Designing an antibody Fv against a HEPN domain-containing protein

The binder covers a mostly helical surface of a HEPN domain-containing protein from Nostocales. Stretches from the beginning, middle and end of the target chain come together there, mixing hydrophobic side chains with polar and charged ones.

Target sequence: MEDYQAAFMERHTDTETLNPIRKIGAMHFGGVTIECLLKAIICNTLPGVTSQNLRTHSYAELLKQHNKLKSKIDNFSEVRKWLDQVENPMGQHFIDMRYSGIEPDELNYKRWLHAYQSIKSWLLRQATQL

Starting Fv: VH: EVQLVESGGGLVQPGGSLRLSCAASGFTFKKDIMSWVRQAPGKGLEWVSVIFTEVDSLYADSVKGRFTISRHNSKNTLYLQMNSLRAEDTAVYYCARQIRNYMVWGQGTTVTVSS VL: DIVMTQSPSFLSASVGDRVTITCRASQGIKNSRAWYQQKPGKAPKLLIYATHKLASGVPSRFSGSGSGTEFTLTISSLQPEDFATYYCQQVFFFPGPTFGQGTKLEIK

A model of the two together, with the target as the first chain:
Amino acid sequence: MEDYQAAFMERHTDTETLNPIRKIGAMHFGGVTIECLLKAIICNTLPGVTSQNLRTHSYAELLKQHNKLKSKIDNFSEVRKWLDQVENPMGQHFIDMRYSGIEPDELNYKRWLHAYQSIKSWLLRQATQL
Amino acid sequence: EVQLVESGGGLVQPGGSLRLSCAASGFTFKKDIMSWVRQAPGKGLEWVSVIFTEVDSLYADSVKGRFTISRHNSKNTLYLQMNSLRAEDTAVYYCARQIRNYMVWGQGTTVTVSS
Amino acid sequence: DIVMTQSPSFLSASVGDRVTITCRASQGIKNSRAWYQQKPGKAPKLLIYATHKLASGVPSRFSGSGSGTEFTLTISSLQPEDFATYYCQQVFFFPGPTFGQGTKLEIK
């Protein structure tokens, strides 16, 4: 059984270790961090969902499993923007950043970092309300 | 062997402040979710706060805005800053390591809020 | 929010008795379930984790079971050292750890 809570903590630590020096790696692992957080929320709050349902890197596919969380995100355009930015840094999916050698510029990285920190904090708060 | 040792409890007047510390050893502190749990005299266990990362934490409504949980991963230490203390905050405060399936507890430190 | 409700809140029993303590969660969950024993002036001690697994050093007279919203702690033959307060817990960080209100087990 996957331990998405532990995975979230490990990937958060990886992201913080890489930020701000290793920006490509930070964007990749930041995306994985939010993926693990979504999976942890879904598994904790929906008793019928297993890791088999969650074998994806797509945030949209994960959110299809949790109508209440999806609705909360869809009702707030800023939250949706944060989530989209974290899923697709620099115009490509975060998982594909592992194949990239193209560094983000400082402005794009700062926008990504703000989105990452904001969506992480928002999701942790929502977990107490689901 | 895992050990959690709380300190910083004591007698304090209402409106006062205390800072609790929890020294951790015997495990990789930075990877674990850490919590504070309290128990008022003759009462059950009440979750106070949880910290996931050095910047991400959650609080029970009864302490939100007054208490701050923090951790210093290089010192293997968990903290609870308690401000604007009230009589109902009187309790034994336990530091706890949250493992996916259960919690490992320290021995507690007593906070008494009394005139 | 998940609310954990224990029953009974108080239990009086004799050495040698079989007792069962029940915990109900307000929502069905597949998450880890734990039981703790607490004696006066001491920290809670882990008895059962992952619904049914005995913690190290816990006697085999303790057992746990359950599914869905309900899980139980059973002591098959009470010993003098088993008189304590027992707490159930669901262990996840979302929405943080939740505890049952406790069951005080006293000698008759």

Binder residues are marked HC (heavy chain) or LC (light chain), unmarked residues belong to the target, and numbering is sequential along each chain. All structures and binding outcomes here are computed, and none has been tested by experiment.

At the start, HC I33 in CDR-H1 rests on M9. In CDR-H2, HC F52 lies against F8 and L124, HC T53 meets H12, HC D56 forms a salt bridge with K120, and HC L58 covers L124. In CDR-L3, LC F92 and LC F93 sit at Q5, while LC F94 reaches L37, L124 and A127. Each variant is built on and compared with the reference, the best design so far, which is initially this Fv.

Variant 1 carries LC G28S, and predicted binding is unchanged. Neither glycine nor serine at this CDR-L1 position has a lasting contact with the target, so the added hydroxyl has no evident partner. The starting Fv remains the reference.

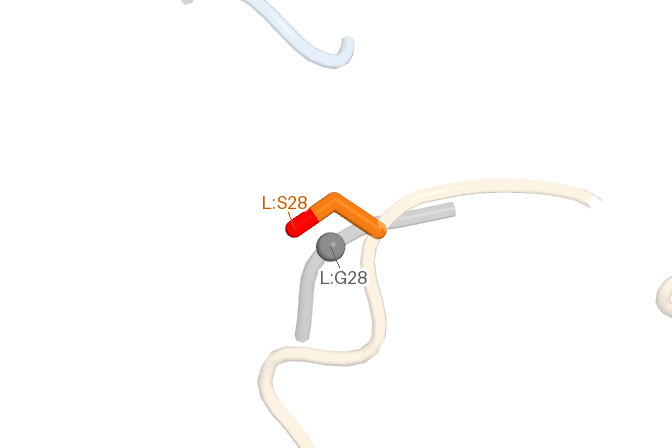
LC G28S, with the old binder overlaid on the new pose and no target residue near enough to draw; close-ups show the old side chain in gray, the new in orange and target residues in blue. The close-ups each come from a single predicted structure, whose polar contacts are dashed; the text goes by what most predictions agree on, which may be fewer bonds.

Variant 2, HC R100K, leaves predicted affinity about level. The CDR-H3 arginine has no stable partner, whereas the lysine forms a salt bridge with D3. An exposed ion pair must compete with water, which may explain why this one adds so little. The arginine stays.

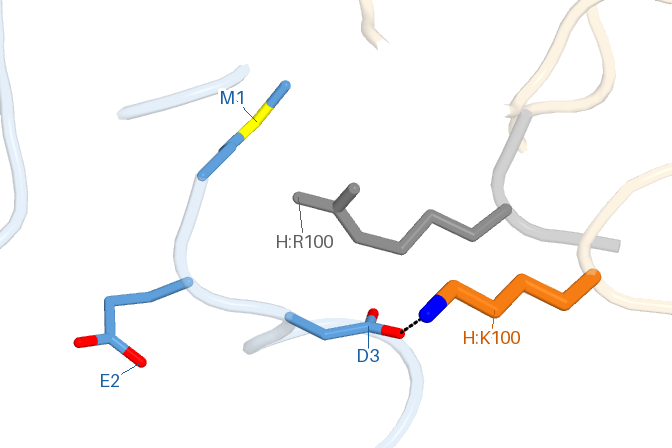
HC R100K beside target M1, E2 and D3.

Variant 3 introduces HC V55Y with no real change in predicted binding. The CDR-H2 valine makes no consistent contact, and the much larger tyrosine only grazes S121. The ring apparently finds little surface to bury, and the edit is set aside.

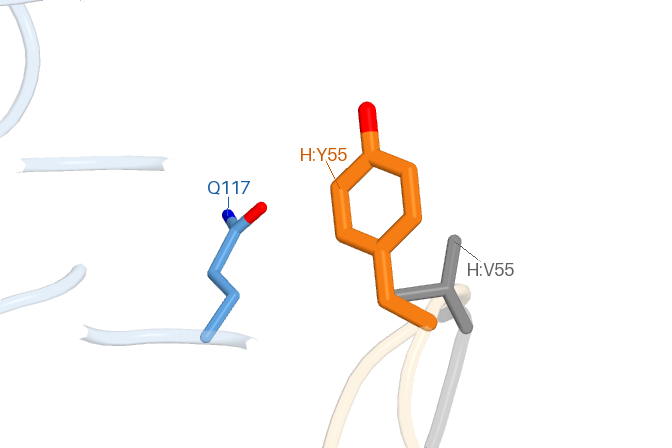
HC V55Y near target Q117, with the old binder overlaid on the new pose.

Variant 4 combines HC I33A + HC F52P + LC F93S, and predicted binding is sharply reduced. The original side chains cover M9, F8, L124 and Q5; without them, the Fv cannot be placed reliably, so new contacts cannot be read. Stripping so much hydrophobic surface is a plausible cause, and proline may also distort CDR-H2, but no single edit can be blamed. None is kept.

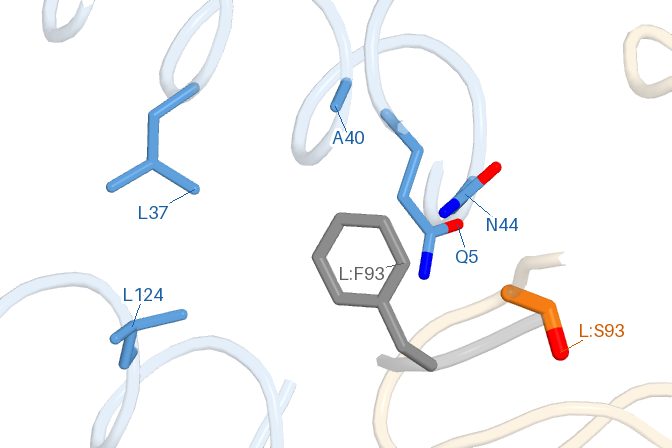
LC F93S with target Q5, L37, A40, N44 and L124.

Variant 5 makes the edit HC T53D, and predicted affinity is much higher. Threonine simply rests against H12. Aspartate keeps that contact, adds a hydrogen bond to H12 and forms a salt bridge with K120. A short acidic side chain seems well suited to this spot between a histidine and a lysine, enough to outweigh the like charge of nearby E16. This variant becomes the reference.

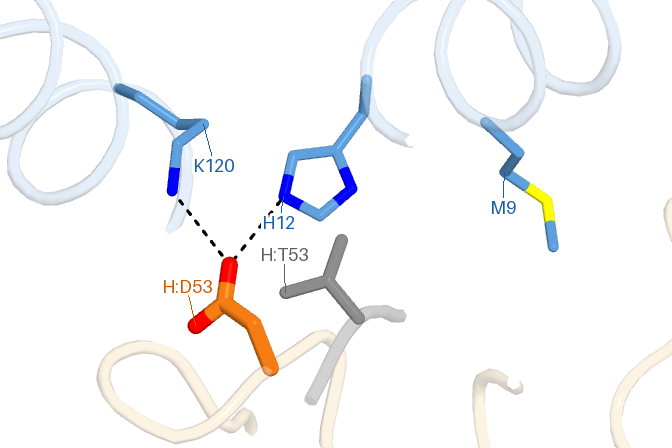
HC T53D among target M9, H12 and K120.

In variant 6, HC K31A + LC S32Y + LC F93G, predicted binding holds steady. HC K31 only skims T13, E16 and T17, while alanine settles against E16 and T17 and hydrogen-bonds to T13 through its backbone. LC Y32 leans on D3, which serine hardly reaches. LC G93 keeps the backbone hydrogen bond to Q5 but gives up the ring's contact with Q5 and M9. Gains and losses may cancel, or each may be minor. The reference stands.

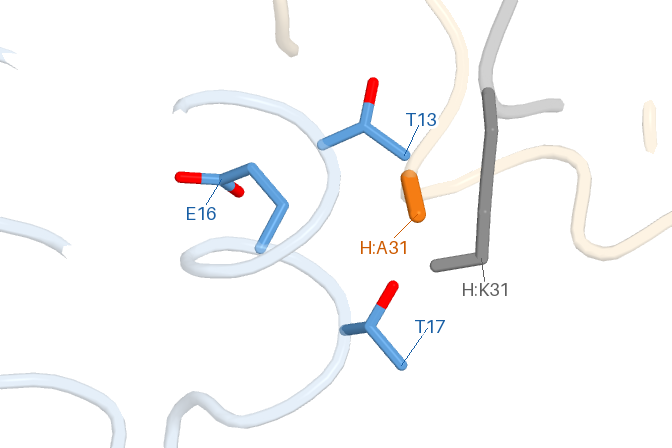
HC K31A facing target T13, E16 and T17.

Variant 7 carries HC D56S, and predicted binding is improved. The aspartate pairs with K120, hydrogen-bonds to S121 and touches L124; serine only nestles against S121. Elsewhere, HC K30 gains hydrogen bonds to the backbone of E16 and N19, while HC D53 loses its hold on H12. Why would removing a salt bridge help? With HC D53 already serving K120, a second acid may be redundant, and a smaller, neutral residue may let the heavy chain seat itself better. The edit joins HC T53D in the reference.

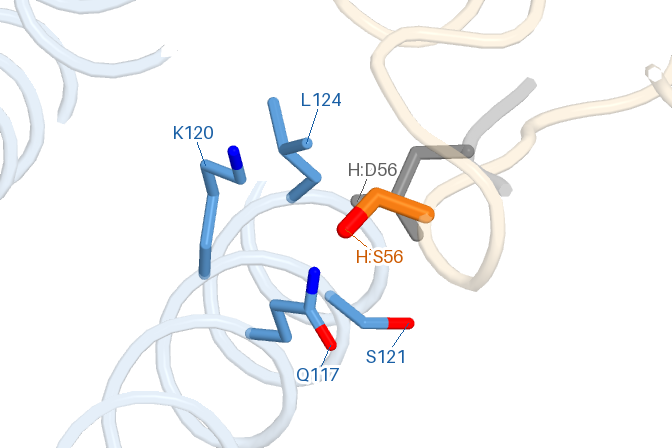
HC D56S next to target Q117, K120, S121 and L124.

With LC F93Y, variant 8 has about the same predicted affinity. Phenylalanine in the reference lies across Q5, F8 and M9, whereas tyrosine just brushes Q5. Neighboring LC F94 picks up contact with Q5, perhaps offsetting the loss. The edit is not retained.

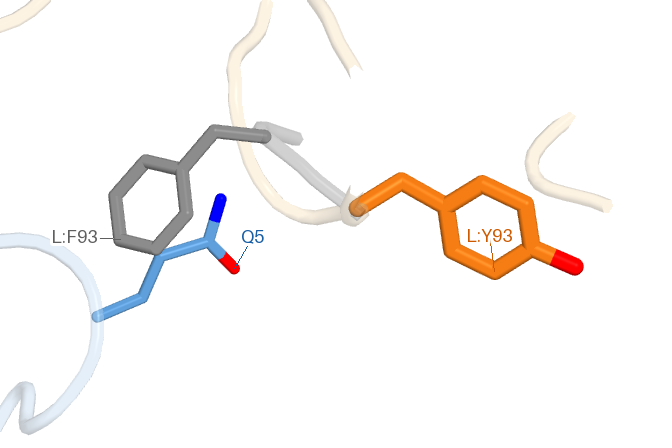
LC F93Y near target Q5, with the old binder overlaid on the new pose.

Variant 9 tests LC F93S alone, and predicted binding is unchanged. Serine gives up the packing on F8 and M9 and scarcely meets Q5, while LC F92 now reaches M9. The ring thus looks dispensable when its aromatic neighbors remain. This points toward the heavy-chain edits as the trouble in variant 4, although the background differs. The reference is unaltered.

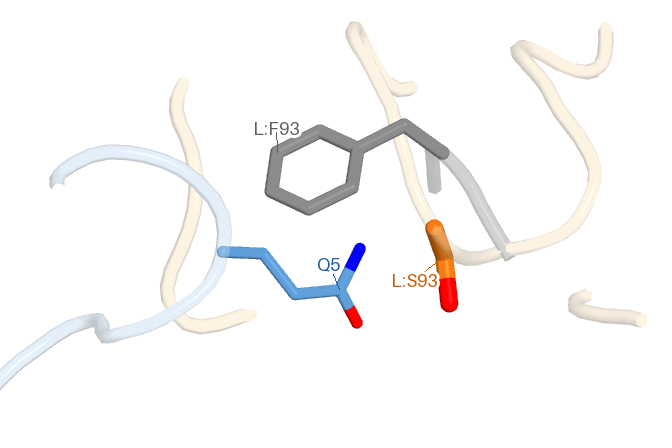
LC F93S near target Q5, with the old binder overlaid on the new pose.

Variant 10 brings together HC F52L + LC F92S + LC F94Y, and predicted affinity is far lower. HC L52 preserves the phenylalanine's contacts with F8, L124 and H12. LC S92 loses the packing on N44 and only grazes Q5. LC Y94 leaves L37 and I41, lying instead against Q5, N44, A127 and T128, with a hydrogen bond to the backbone of A127. Its hydroxyl may be unwelcome in the greasy site that phenylalanine occupies. The contacts cast suspicion on CDR-L3, but the edits are not separated, and all are discarded.

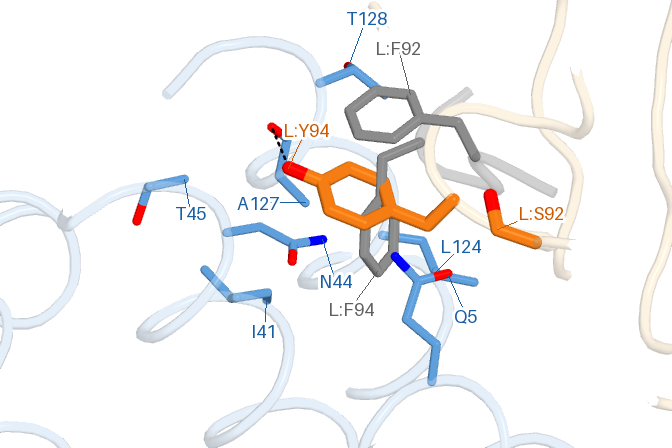
LC F94Y and LC F92S with target Q5, I41, N44, L124, A127 and T128.

For variant 11, HC D53R + LC N31S + LC S32A, predicted binding is greatly reduced. No dependable pose emerges. In the reference, LC N31 hardly touches D3 and LC S32 has no regular partner, while HC D53 holds the salt bridge with K120. Putting a long, positive side chain beside that lysine is the likeliest cause, though the light-chain edits cannot be excluded. The reference stays.

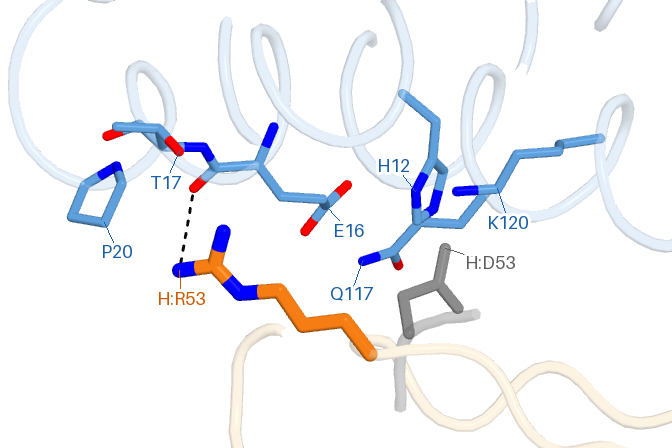
HC D53R amid target H12, E16, T17, P20, Q117 and K120.

Variant 12 carries LC F93I, and predicted affinity hardly moves. Isoleucine covers Q5, F8 and M9 as phenylalanine does and adds a backbone hydrogen bond to Q5. Since serine also serves here, the position appears broadly tolerant, with no special need for hydrophobic bulk. Phenylalanine remains.

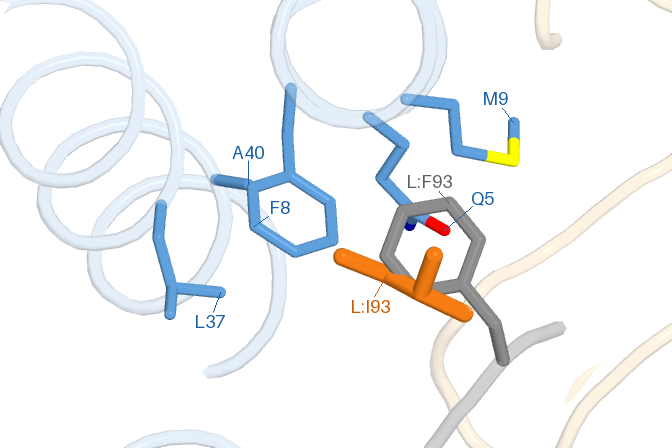
LC F93I against target Q5, F8, M9, L37 and A40.

Variant 13, LC N31G, shows no appreciable difference in predicted binding. Asparagine and glycine both make only glancing contact with D3, so little seems to depend on this CDR-L1 side chain. LC F93 gains contact with L37 and L124 without evident benefit. The edit is dropped.

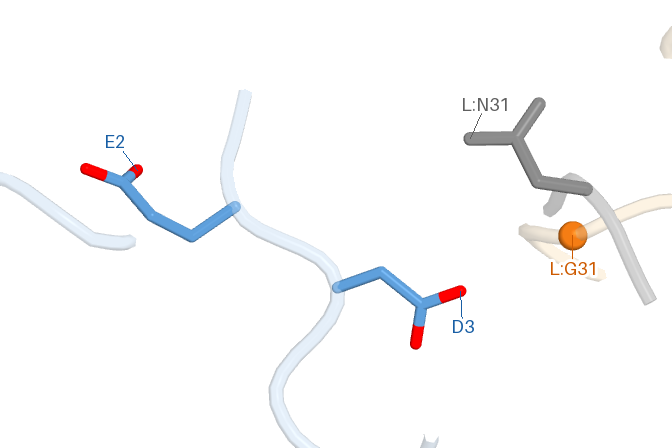
LC N31G beside target E2 and D3.

Variant 14 combines HC K31A + HC S57T + LC I29L, and predicted affinity is higher. Lysine at HC 31 lies on T13 and E16; alanine lies on E16 and T17 and offers a backbone hydrogen bond to T13. HC D53 also gains contact with Q117. HC 57 and LC 29 have no persistent target contact before or after, so any effect from them is presumably indirect, through loop shape. The alanine makes the same contacts in variant 6 without a net gain, so it cannot take the credit alone. All three edits enter the reference.

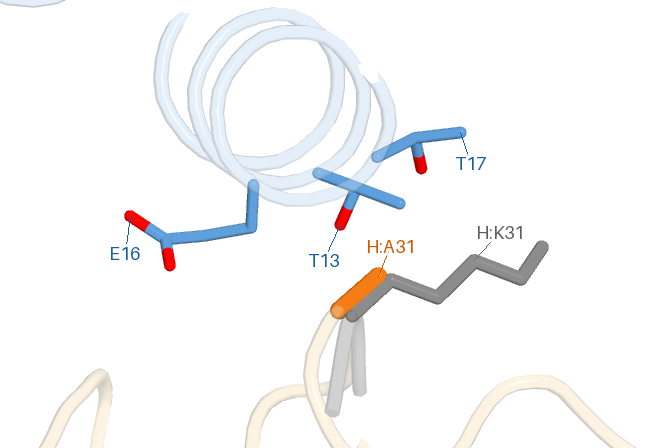
HC K31A along target T13, E16 and T17.

In variant 15 the edit is HC S56I, and predicted binding is strongly reduced. Isoleucine touches K120 as well as S121, but its neighbors pay: HC D53 and HC V55 lose Q117, and HC V55 loses its backbone hydrogen bond to S121. A bulky, branched side chain probably pushes CDR-H2 away from the helix, which fits serine also outperforming aspartate here. Serine is kept.

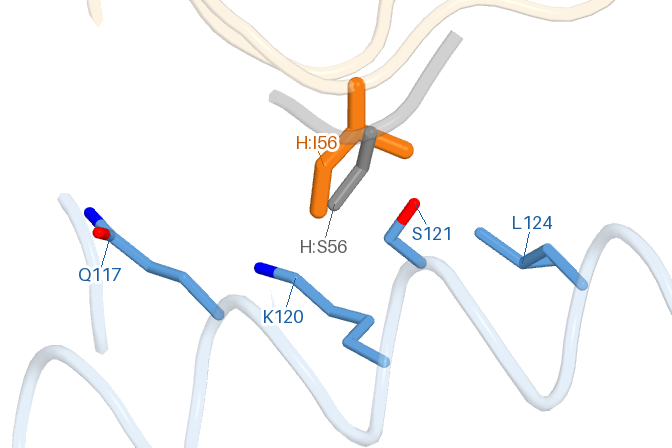
HC S56I next to target Q117, K120, S121 and L124.

Variant 16 carries LC S32Y, and predicted binding is essentially unchanged. Serine barely reaches D3, whereas tyrosine spreads over D3, Q5 and A6 and hydrogen-bonds to D3 and the backbone of A6. The added contacts do not explain the flat result, though burying polar groups has a cost that may offset them. The reference stands.

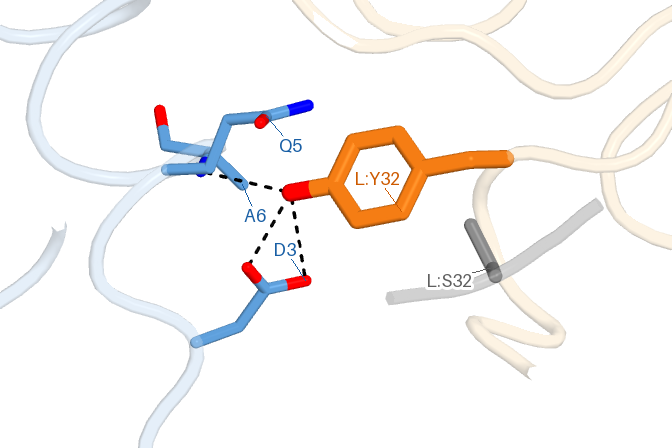
LC S32Y over target D3, Q5 and A6.

The best design overall is variant 14, whose predicted binding is greatly improved over the start and whose interface is modelled with confidence. It carries HC K31A + HC T53D + HC D56S + HC S57T + LC I29L.

Final Fv: VH: EVQLVESGGGLVQPGGSLRLSCAASGFTFKADIMSWVRQAPGKGLEWVSVIFDEVSTLYADSVKGRFTISRHNSKNTLYLQMNSLRAEDTAVYYCARQIRNYMVWGQGTTVTVSS VL: DIVMTQSPSFLSASVGDRVTITCRASQGLKNSRAWYQQKPGKAPKLLIYATHKLASGVPSRFSGSGSGTEFTLTISSLQPEDFATYYCQQVFFFPGPTFGQGTKLEIK

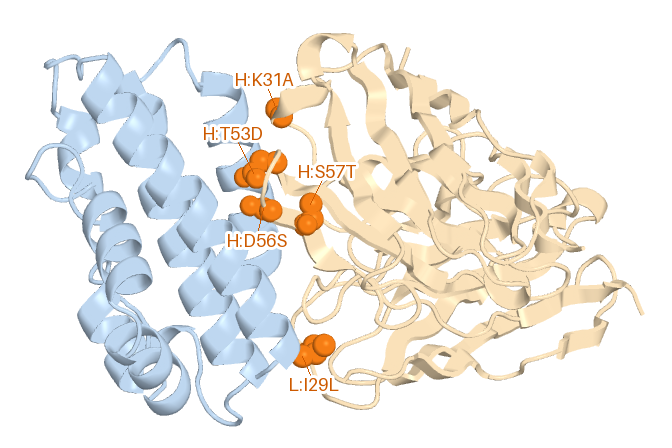
The whole final complex, with the target in pale blue, the binder in pale orange and side chains that differ from the start as orange spheres.

What does this target want from a binder? The predictions favor a hydrophobic core, with HC I33 on M9 and H12, HC F52 on F8 and L124, HC L58 on L124, LC F92 on Q5 and N44, and LC F94 against L37, A40, I41, L124 and A127. Support for these side chains comes from their contacts and, except for HC L58, from combined edits, so their individual worth is uncertain.

The clearest preferences lie in CDR-H2: an aspartate at HC 53 to pair with K120 and, alongside it, a small neutral residue at HC 56 against S121. Alanine at HC 31 fits along T13, E16 and T17, though its benefit appears only together with HC T57 and LC L29. LC 93 accepts very different side chains, and the single edits at HC 55, HC 100 and LC 28, 31 and 32 bring no predicted gain, even when they add contacts near D3. The predictions argue against hydrophobic bulk at HC 56 and, less directly, against a positive charge at HC 53 or altering several core residues at once.